The site on this DUF2505 domain-containing protein from Pseudomonadota poses a mixed chemical problem. A short helix and neighbouring loops present nonpolar side chains alongside backbone groups able to hydrogen bond, with lysine and arginine nearby. The binder is a 72-residue helical miniprotein. All structures here are computed, and every verdict on binding comes from a predicted score for the interface, not from measurement.

Target sequence: MTDAMLKRQERHEFSKPVGLVVACWTDEAFLAGMMEAQGSRDVSVTVERPEPGQIHVAITRQVPVKAPALIRSVIGSWLNLTQNDIWQQHADGSWTAVRNAKPKGLAAEGAAQITLAPSSDDATQCEAQISVSSRAPMVADMVEKLMLEDSTKLLLEEFAWIDTHG

Starting binder: SEEIERILEEAAEERRQRIRENDPEIVEEFAREHGLSLEEARRELFRQGEEAVEMDLAALAAELEEEERRRR

Here is the predicted structure of the unmutated complex.
């Protein structure tokens, strides 16, 4: 949507089969370790597999707020963030994920769409689009910037973490 | 609805408590940013914070009401 929405797109290639990339990206310990290493606290990750080819990841964590004093006085120095990723496998062997992230008590939303396509037996092409929007009138620009920066940082660290720890 | 009201009241209480407790480091930073004494900074930060809370809660209420309508 166009109401104060910010967008970013990233591309990355993993030197790993798509199944392994998804397994890493949906592993509870793998994700919690990465998020704690990146400065999140109180990280909780739950993974459910309701049917073959579908994986639901639910995450809660606190993210540090880098913002001016007034903003931190209002929303705090730590933002409680809830994230849900829904992964689906497709007939051609590719996977997609829809990510939704929402801060507690703020009129804001982050989303990402991730596509993983096998480029060979041992390589996977990733495309991701991130979008963030906020209706919080006092803090909209700062919250959008914070969430976009956090979402981008998270995505890039997921790339790096999977490359080195998968 | 009752759930929306509870969510808003919880959010309001958290924000107002935070403003009342204001971390001394946040107050000092605000004072420096605006060229105020610490006493002036506490008062102004509280005043601006209350305005921000009211505006943010109004936005949250609108979002929650819109979400509830979409579910019907």
């Amino acid at each position: 949507m166009t109401d104060a929405m910010l967008k970013r797109q990233e591309r990355h290639e993993f030197s790993k089969p798509v199944g392994l990339v998804v397994a890493c990206w949906t592993d509870e310990a793998f994700l919690a370790g990465m998020m704690e290493a990146q400065g999140s606290r109180d990280v909780s990750v739950t993974v459910e597999r309701p049917e073959p080819g579908q994986i639901h990841v639910a995450i809660t964590r606190q993210v540090p707020v880098k913002a001016p004093a007034l903003i931190r006085s209002v929303i705090g120095s730590w933002l409680n963030l809830t994230q849900n990723d829904i992964w689906q496998q497709h007939a051609d062997g590719s996977w997609t994920a829809v990510r939704n992230a929402k801060p507690k008590g703020l009129a804001a939303e982050g989303a990402a769409q991730i596509t993983l396509a096998p480029s060979s037996d041992d390589a996977t092409q990733c495309e991701a689009q991130i979008s963030v929007s906020s209706r919080a009138p006092m803090v909209a620009d700062m919250v959008e910037k914070l969430m976009l920066e956090d979402s981008t940082k998270l995505l890039l660290e997921e790339f790096a973490w999977i490359d080195t720890h998968g | 609805s009752e759930e929306i009201e509870r969510i808003l009241e919880e959010a309001a209480e958290e924000r107002r408590q935070r403003i009342r407790e204001n971390d001394p480091e946040i107050v000092e930073e605000f004072a420096r940013e605006h060229g105020l004494s610490l006493e002036e900074a506490r008062r102004e930060l509280f005043r601006q914070g209350e305005e921000a809370v009211e505006m943010d809660l109004a936005a949250l209420a609108a979002e929650l009401e819109e979400e509830e309508r979409r579910r019907r």

Each mutant is built from and compared with the reference, the best design so far, beginning with this starting binder. Edits are always to the binder.

## Mutant 1

Problem: What does Ala52Ile, in helix 3, do?

Solution: It ranks better and becomes the reference. Alanine touches the target's Met138, whereas isoleucine lies against Leu70 and Val74 on the target's helix. The larger branched side chain probably covers this nonpolar patch more fully, outweighing a lost contact between binder Leu45 and target Ser73.

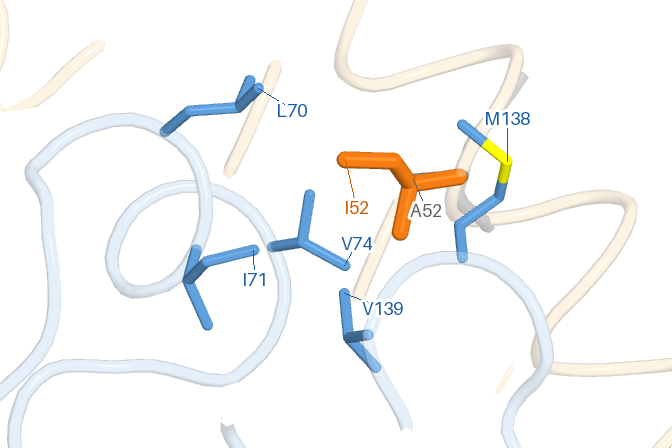
Ala52Ile near Leu70, Val74 and Met138, with the old side chain gray, the new one orange and target residues blue. The close-ups each come from a single predicted structure, whose polar contacts are dashed; the description keeps to bonds found in a majority of the models.

## Mutant 2

Problem: How does Asp56Asn, in helix 3, compare?

Solution: Predicted affinity is about unchanged, so the reference stays. Aspartate only grazes the target's Gly105, Leu106 and Ala136. The neutral amide rests on Ala136 and hydrogen bonds to the Pro137 backbone. Binder Ile52 picks up target Met138, and binder Ala59 shifts from Arg135 to Pro137. A new hydrogen bond need not bring a net gain.

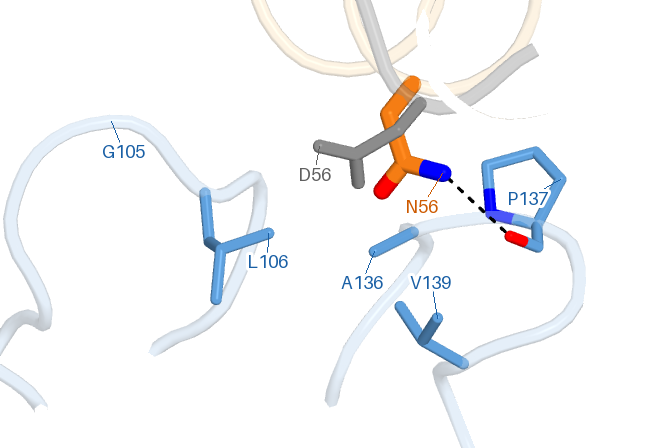
Asp56Asn beside target Gly105, Leu106, Ala136 and Pro137.

## Mutant 3

Problem: What follows from Glu39Ala/Met55Asp/Asp56Asn, all in helix 3?

Solution: The combination is superior by the score, and all three edits carry forward. Position 39 has no lasting target contact either way. Met55 lies against the target's Pro137 and Met138; Asp55 contacts Ala136 and Met138 and hydrogen bonds to the Met138 backbone. Asn56 now bonds to the backbone of target Gly105 and Ala107 and touches Leu106.

Binder Arg15 gains contacts with target Lys104 and Leu106, and binder Ala59 with Ala136, though binder Glu67 loses its salt bridge to Lys102. Short polar side chains may be securing both loops together. Asp56Asn alone made little difference, so the gain appears to need at least one companion edit.

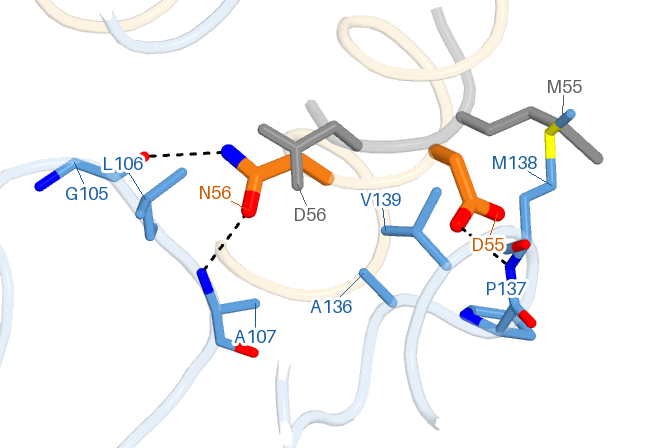
Met55Asp and Asp56Asn among target Gly105, Leu106, Ala107, Ala136 and Met138.

## Mutant 4

Problem: How does Arg18Asn/Ile19Leu/Ala58Arg, spanning helices 1 and 3, fare?

Solution: Predicted affinity increases, making this the reference. Arg18 lies along the target's Ser73, Ile75 and Gly76 and bonds to the Val74 backbone. The shorter Asn18 touches Val74 and bonds to the backbone of both Val74 and Ile75. Leu19 settles against target Ser73, which isoleucine only brushed. Position 58 stays clear of the target, and binder Arg15 loses its bond to Lys104. A closer fit at the end of the target's helix is plausible, but no single edit can take the credit.

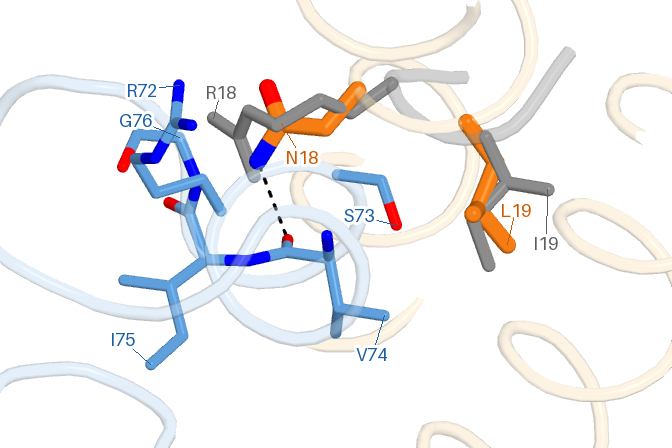
Arg18Asn and Ile19Leu beside target Ser73, Val74, Ile75 and Gly76.

## Mutant 5

Problem: What is the effect of Glu51Ala, in helix 3?

Solution: It is predicted to be harmless but brings no gain, and Glu51 stays. Both side chains touch the target's Met138, suggesting that this contact does not need the carboxylate. Binder Arg15 and Asn18 lose packing against target Leu106 and Val74, respectively, at no evident cost.

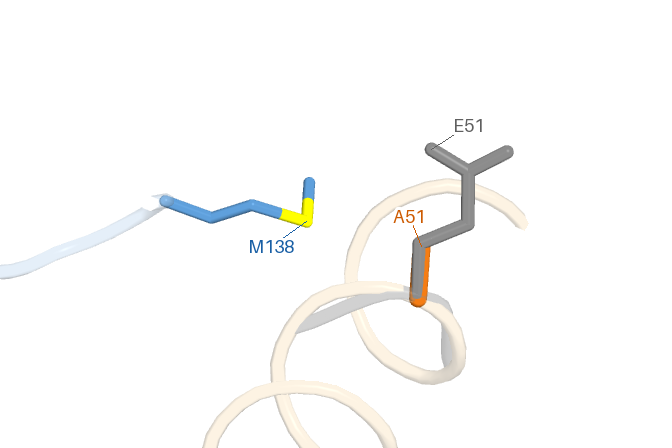
Glu51Ala next to target Met138.

## Mutant 6

Problem: What happens with Arg70Ala, near the end of helix 3?

Solution: The mutant ranks about level with the reference and is not adopted. Neither side chain keeps contact with the target, which is probably why removing the charge matters so little.

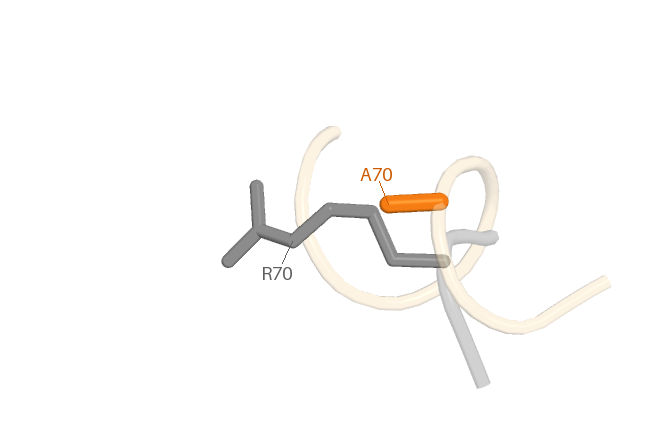
Arg70Ala, with no target residue near enough to draw.

## Mutant 7

Problem: How does Asn18Tyr, in helix 1, compare?

Solution: It ranks far worse and is dropped. Tyrosine gives up the bonds to the target's Val74 and Ile75 backbone, instead touching Gly76 and bonding to Ser77. Binder Ala11, Arg15 and Asp55 lose packing on the target's loops, although Ile52 gains Met138. Length alone is an unlikely cause, since arginine served here earlier. The rigid ring may be unable to bond to the Val74 backbone as both arginine and asparagine do.

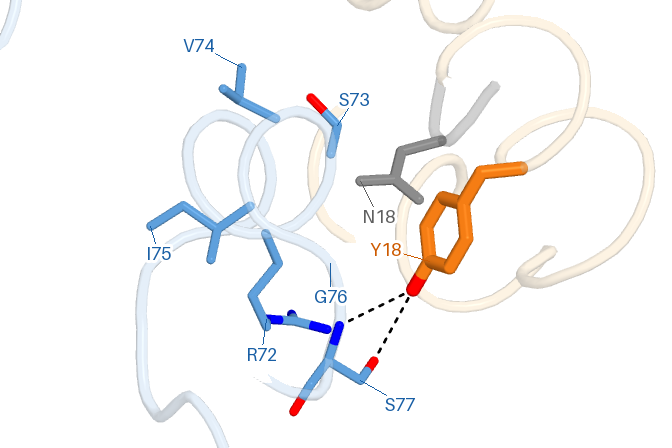
Asn18Tyr near target Val74, Ile75, Gly76 and Ser77.

## Mutant 8

Problem: What does Asn56Glu, in helix 3, do?

Solution: Predicted affinity decreases sharply, so Asn56 remains. Glutamate still touches the target's Leu106 but loses the bonds to the Gly105 and Ala107 backbone. Binder Arg15 moves from target Leu106 to Ile75 and Gly105, and binder Glu63 gains Ala107, while Ala11 loses Gly105 and Asn18 its bond to Ile75. A carboxylate cannot donate hydrogen bonds as an amide does. Since aspartate matched asparagine in an earlier background, the extra length probably matters too.

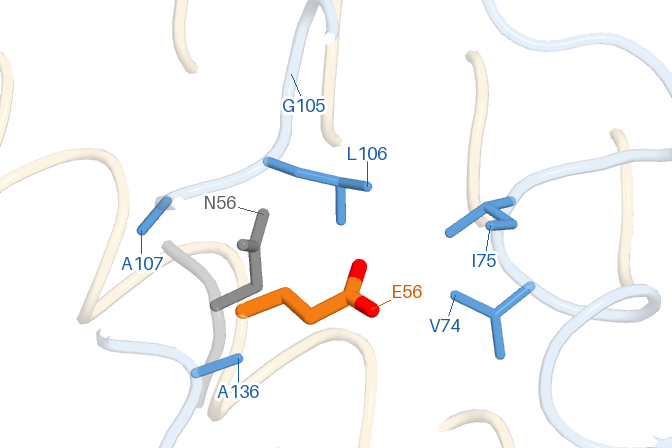
Asn56Glu among target Gly105, Leu106 and Ala107.

## Mutant 9

Problem: How does Glu29Ile, in helix 2, fare?

Solution: It is far inferior by the score and is discarded. Glu29 touches the target's Ala69 and forms a salt bridge with Arg72, which isoleucine cannot do. That loss is a reasonable suspect, but the mutant has no reliable modelled placement from which to read new contacts.

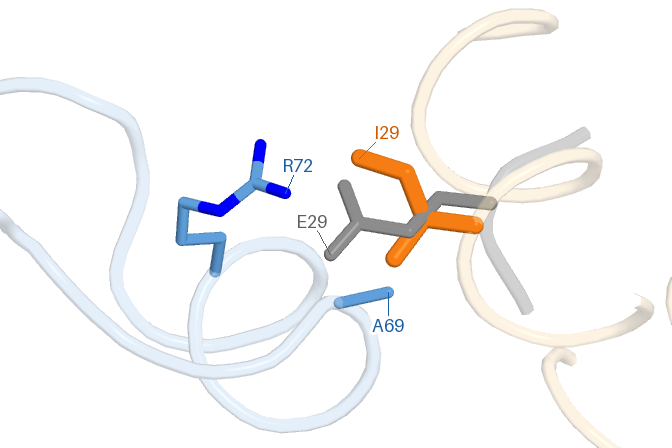
Glu29Ile, laid onto the reference's pose, beside target Ala69 and Arg72.

## Mutant 10

Problem: What comes of Ile26Phe, in helix 2?

Solution: The edit is predicted to be very harmful, and Ile26 stays. Isoleucine nestles against the target's Ala69, Arg72 and Ser73. With phenylalanine, the binder's position on the target becomes uncertain. The ring may be too bulky for this spot, even though both side chains are nonpolar.

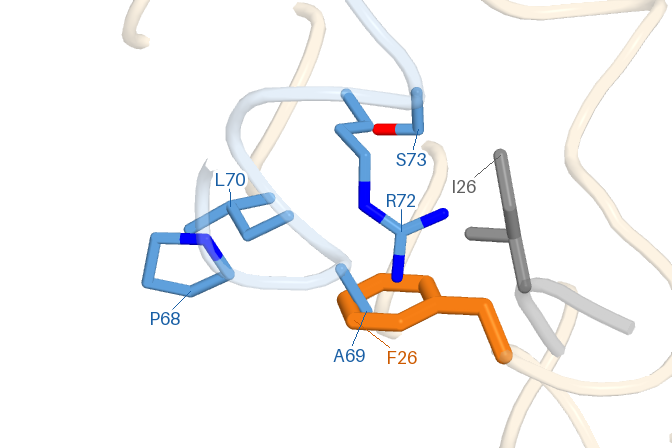
Ile26Phe, superimposed on the reference's pose, near target Ala69, Arg72 and Ser73.

## Mutant 11

Problem: What is the result of Phe30Ile, also in helix 2?

Solution: This mutant ranks much worse and is set aside. Phenylalanine covers the target's Ala69 and Leu70, while isoleucine reaches only Ala69. Binder Leu45 also loses target Leu70, and binder Arg15 loses Leu106. The ring seems to complete a nonpolar cluster around Leu70 that the smaller side chain leaves open.

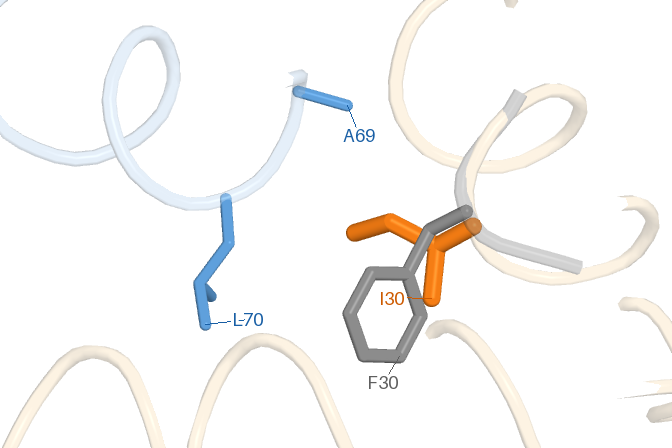
Phe30Ile beside target Ala69 and Leu70.

## Mutant 12

Problem: How does Asn18Val/Leu45Tyr/Ala59Asp, in helices 1 and 3, compare?

Solution: Predicted affinity falls steeply, and none of the edits is kept. No dependable complex emerges, so only the old contacts offer clues. Valine lacks the amide that bonds to the target's Val74 and Ile75. Tyrosine adds bulk where Leu45 meets target Leu70 and Ser73. Aspartate adds size and charge where Ala59 meets target Arg135 and Ala136. Any of these could be responsible.

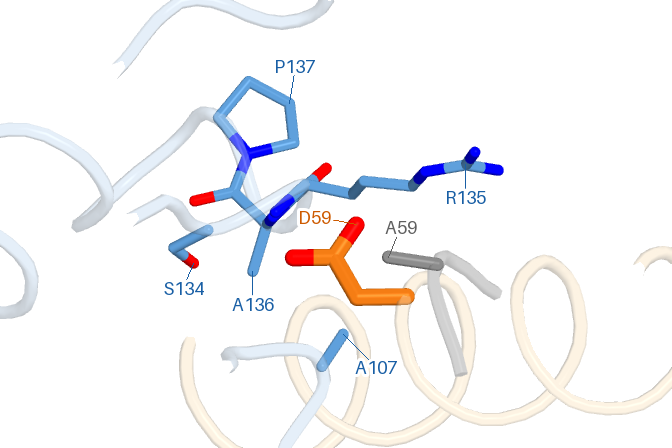
Ala59Asp, laid onto the reference's pose, near target Arg135, Ala136 and Pro137.

## Mutant 13

Problem: What does Glu33Phe, in helix 2, do?

Solution: It ranks far below the reference and is dropped. Glu33 only skims the target's Ala69, and the mutant cannot be placed with confidence. So faint a contact does not explain so large a loss.

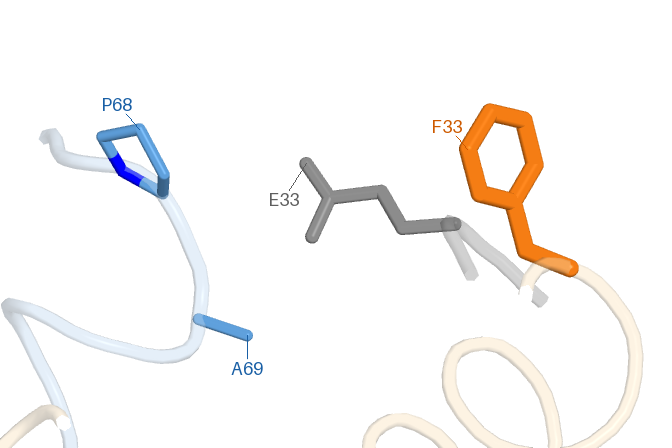
Glu33Phe, overlaid on the reference's pose, near target Pro68 and Ala69.

## Mutant 14

Problem: How does Arg15Gln, in helix 1, fare?

Solution: The edit is predicted to be helpful, and this mutant becomes the reference. Arginine touches the target's Val74 and Leu106 and bonds to the Val74 backbone. Glutamine keeps the Val74 packing, gives up Leu106 and bonds to the Gly105 backbone instead. A shorter, neutral amide may fit better between the target's helix and its lysine-bearing loop.

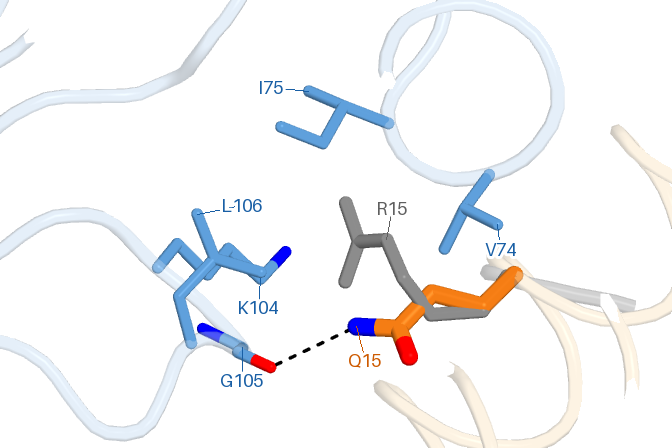
Arg15Gln between target Val74, Gly105 and Leu106.

## Mutant 15

Problem: What does Arg70Ala do in this new reference?

Solution: Predicted affinity again holds about steady, and Arg70 stays. This end of helix 3 makes no lasting target contact through either side chain, consistent with the earlier result.

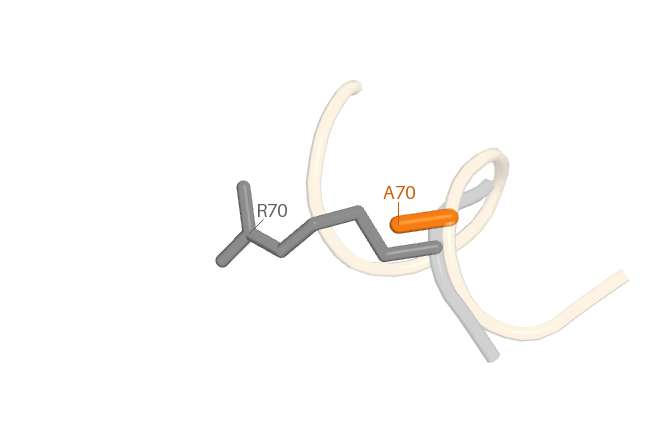
Arg70Ala, with no target residue within drawing range.

## Mutant 16

Problem: What follows from Glu29Tyr/Glu51Gln/Glu63Asn, in helices 2 and 3?

Solution: The combination is greatly inferior by the score and is discarded. Tyr29 only brushes the target's Ala69 and Arg72, losing the salt bridge. Gln51 keeps the Met138 contact. Asn63 trades a salt bridge with target Lys102 for packing and a hydrogen bond with Arg135. Binder Glu67 also approaches the like-charged target Glu109, and binder Leu19 loses a backbone hydrogen bond to Ser73. The lost salt bridges are the likeliest cause, in keeping with Glu29Ile, but the edits cannot be separated.

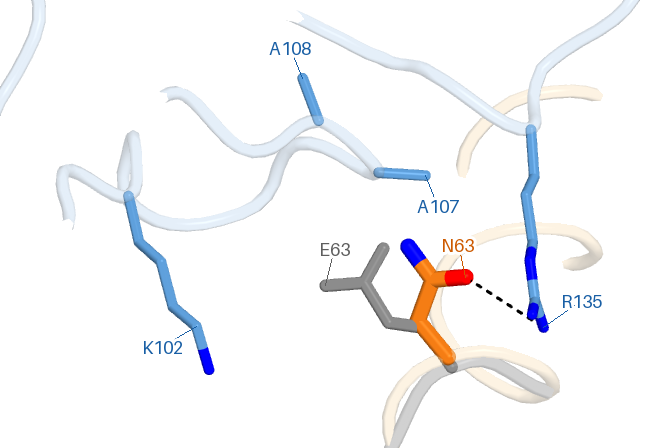
Glu63Asn near target Lys102, Ala107 and Arg135.

## The resulting design

The best design is mutant 14, carrying Arg15Gln/Arg18Asn/Ile19Leu/Glu39Ala/Ala52Ile/Met55Asp/Asp56Asn/Ala58Arg. It ranks far better than the start, and its interface is predicted with confidence.

Final binder: SEEIERILEEAAEEQRQNLRENDPEIVEEFAREHGLSLAEARRELFRQGEEIVEDNLRALAAELEEEERRRR

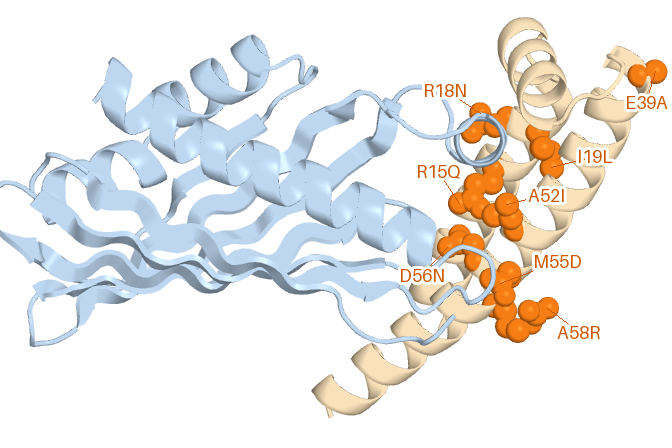
The final complex, with the target pale blue, the binder pale orange and side chains that differ from the start as orange spheres.

## What this target wants

Against the target's helix, the predictions favor nonpolar side chains of well-matched size: binder Ile52 on Leu70 and Val74, Phe30 on Ala69 and Leu70, and Ile26 against Ala69, Arg72 and Ser73, with Leu19 and Leu45 alongside.

At the target's accessible backbone, they favor compact polar groups: binder Gln15 for Gly105, Asn18 for Val74 and Ile75, Asp55 for Met138, and Asn56 for Gly105 and Ala107. Asp55 is supported only as part of a combination.

They also favor keeping binder Glu29 opposite target Arg72 and, less certainly, Glu63 opposite Lys102. Binder Glu66 pairs with target Arg135 but is untested. Positions 51 and 70 tolerate alanine.

The predictions argue against aromatic rings at binder positions 18, 26 and 33, isoleucine at 29 or 30, and glutamate at 56.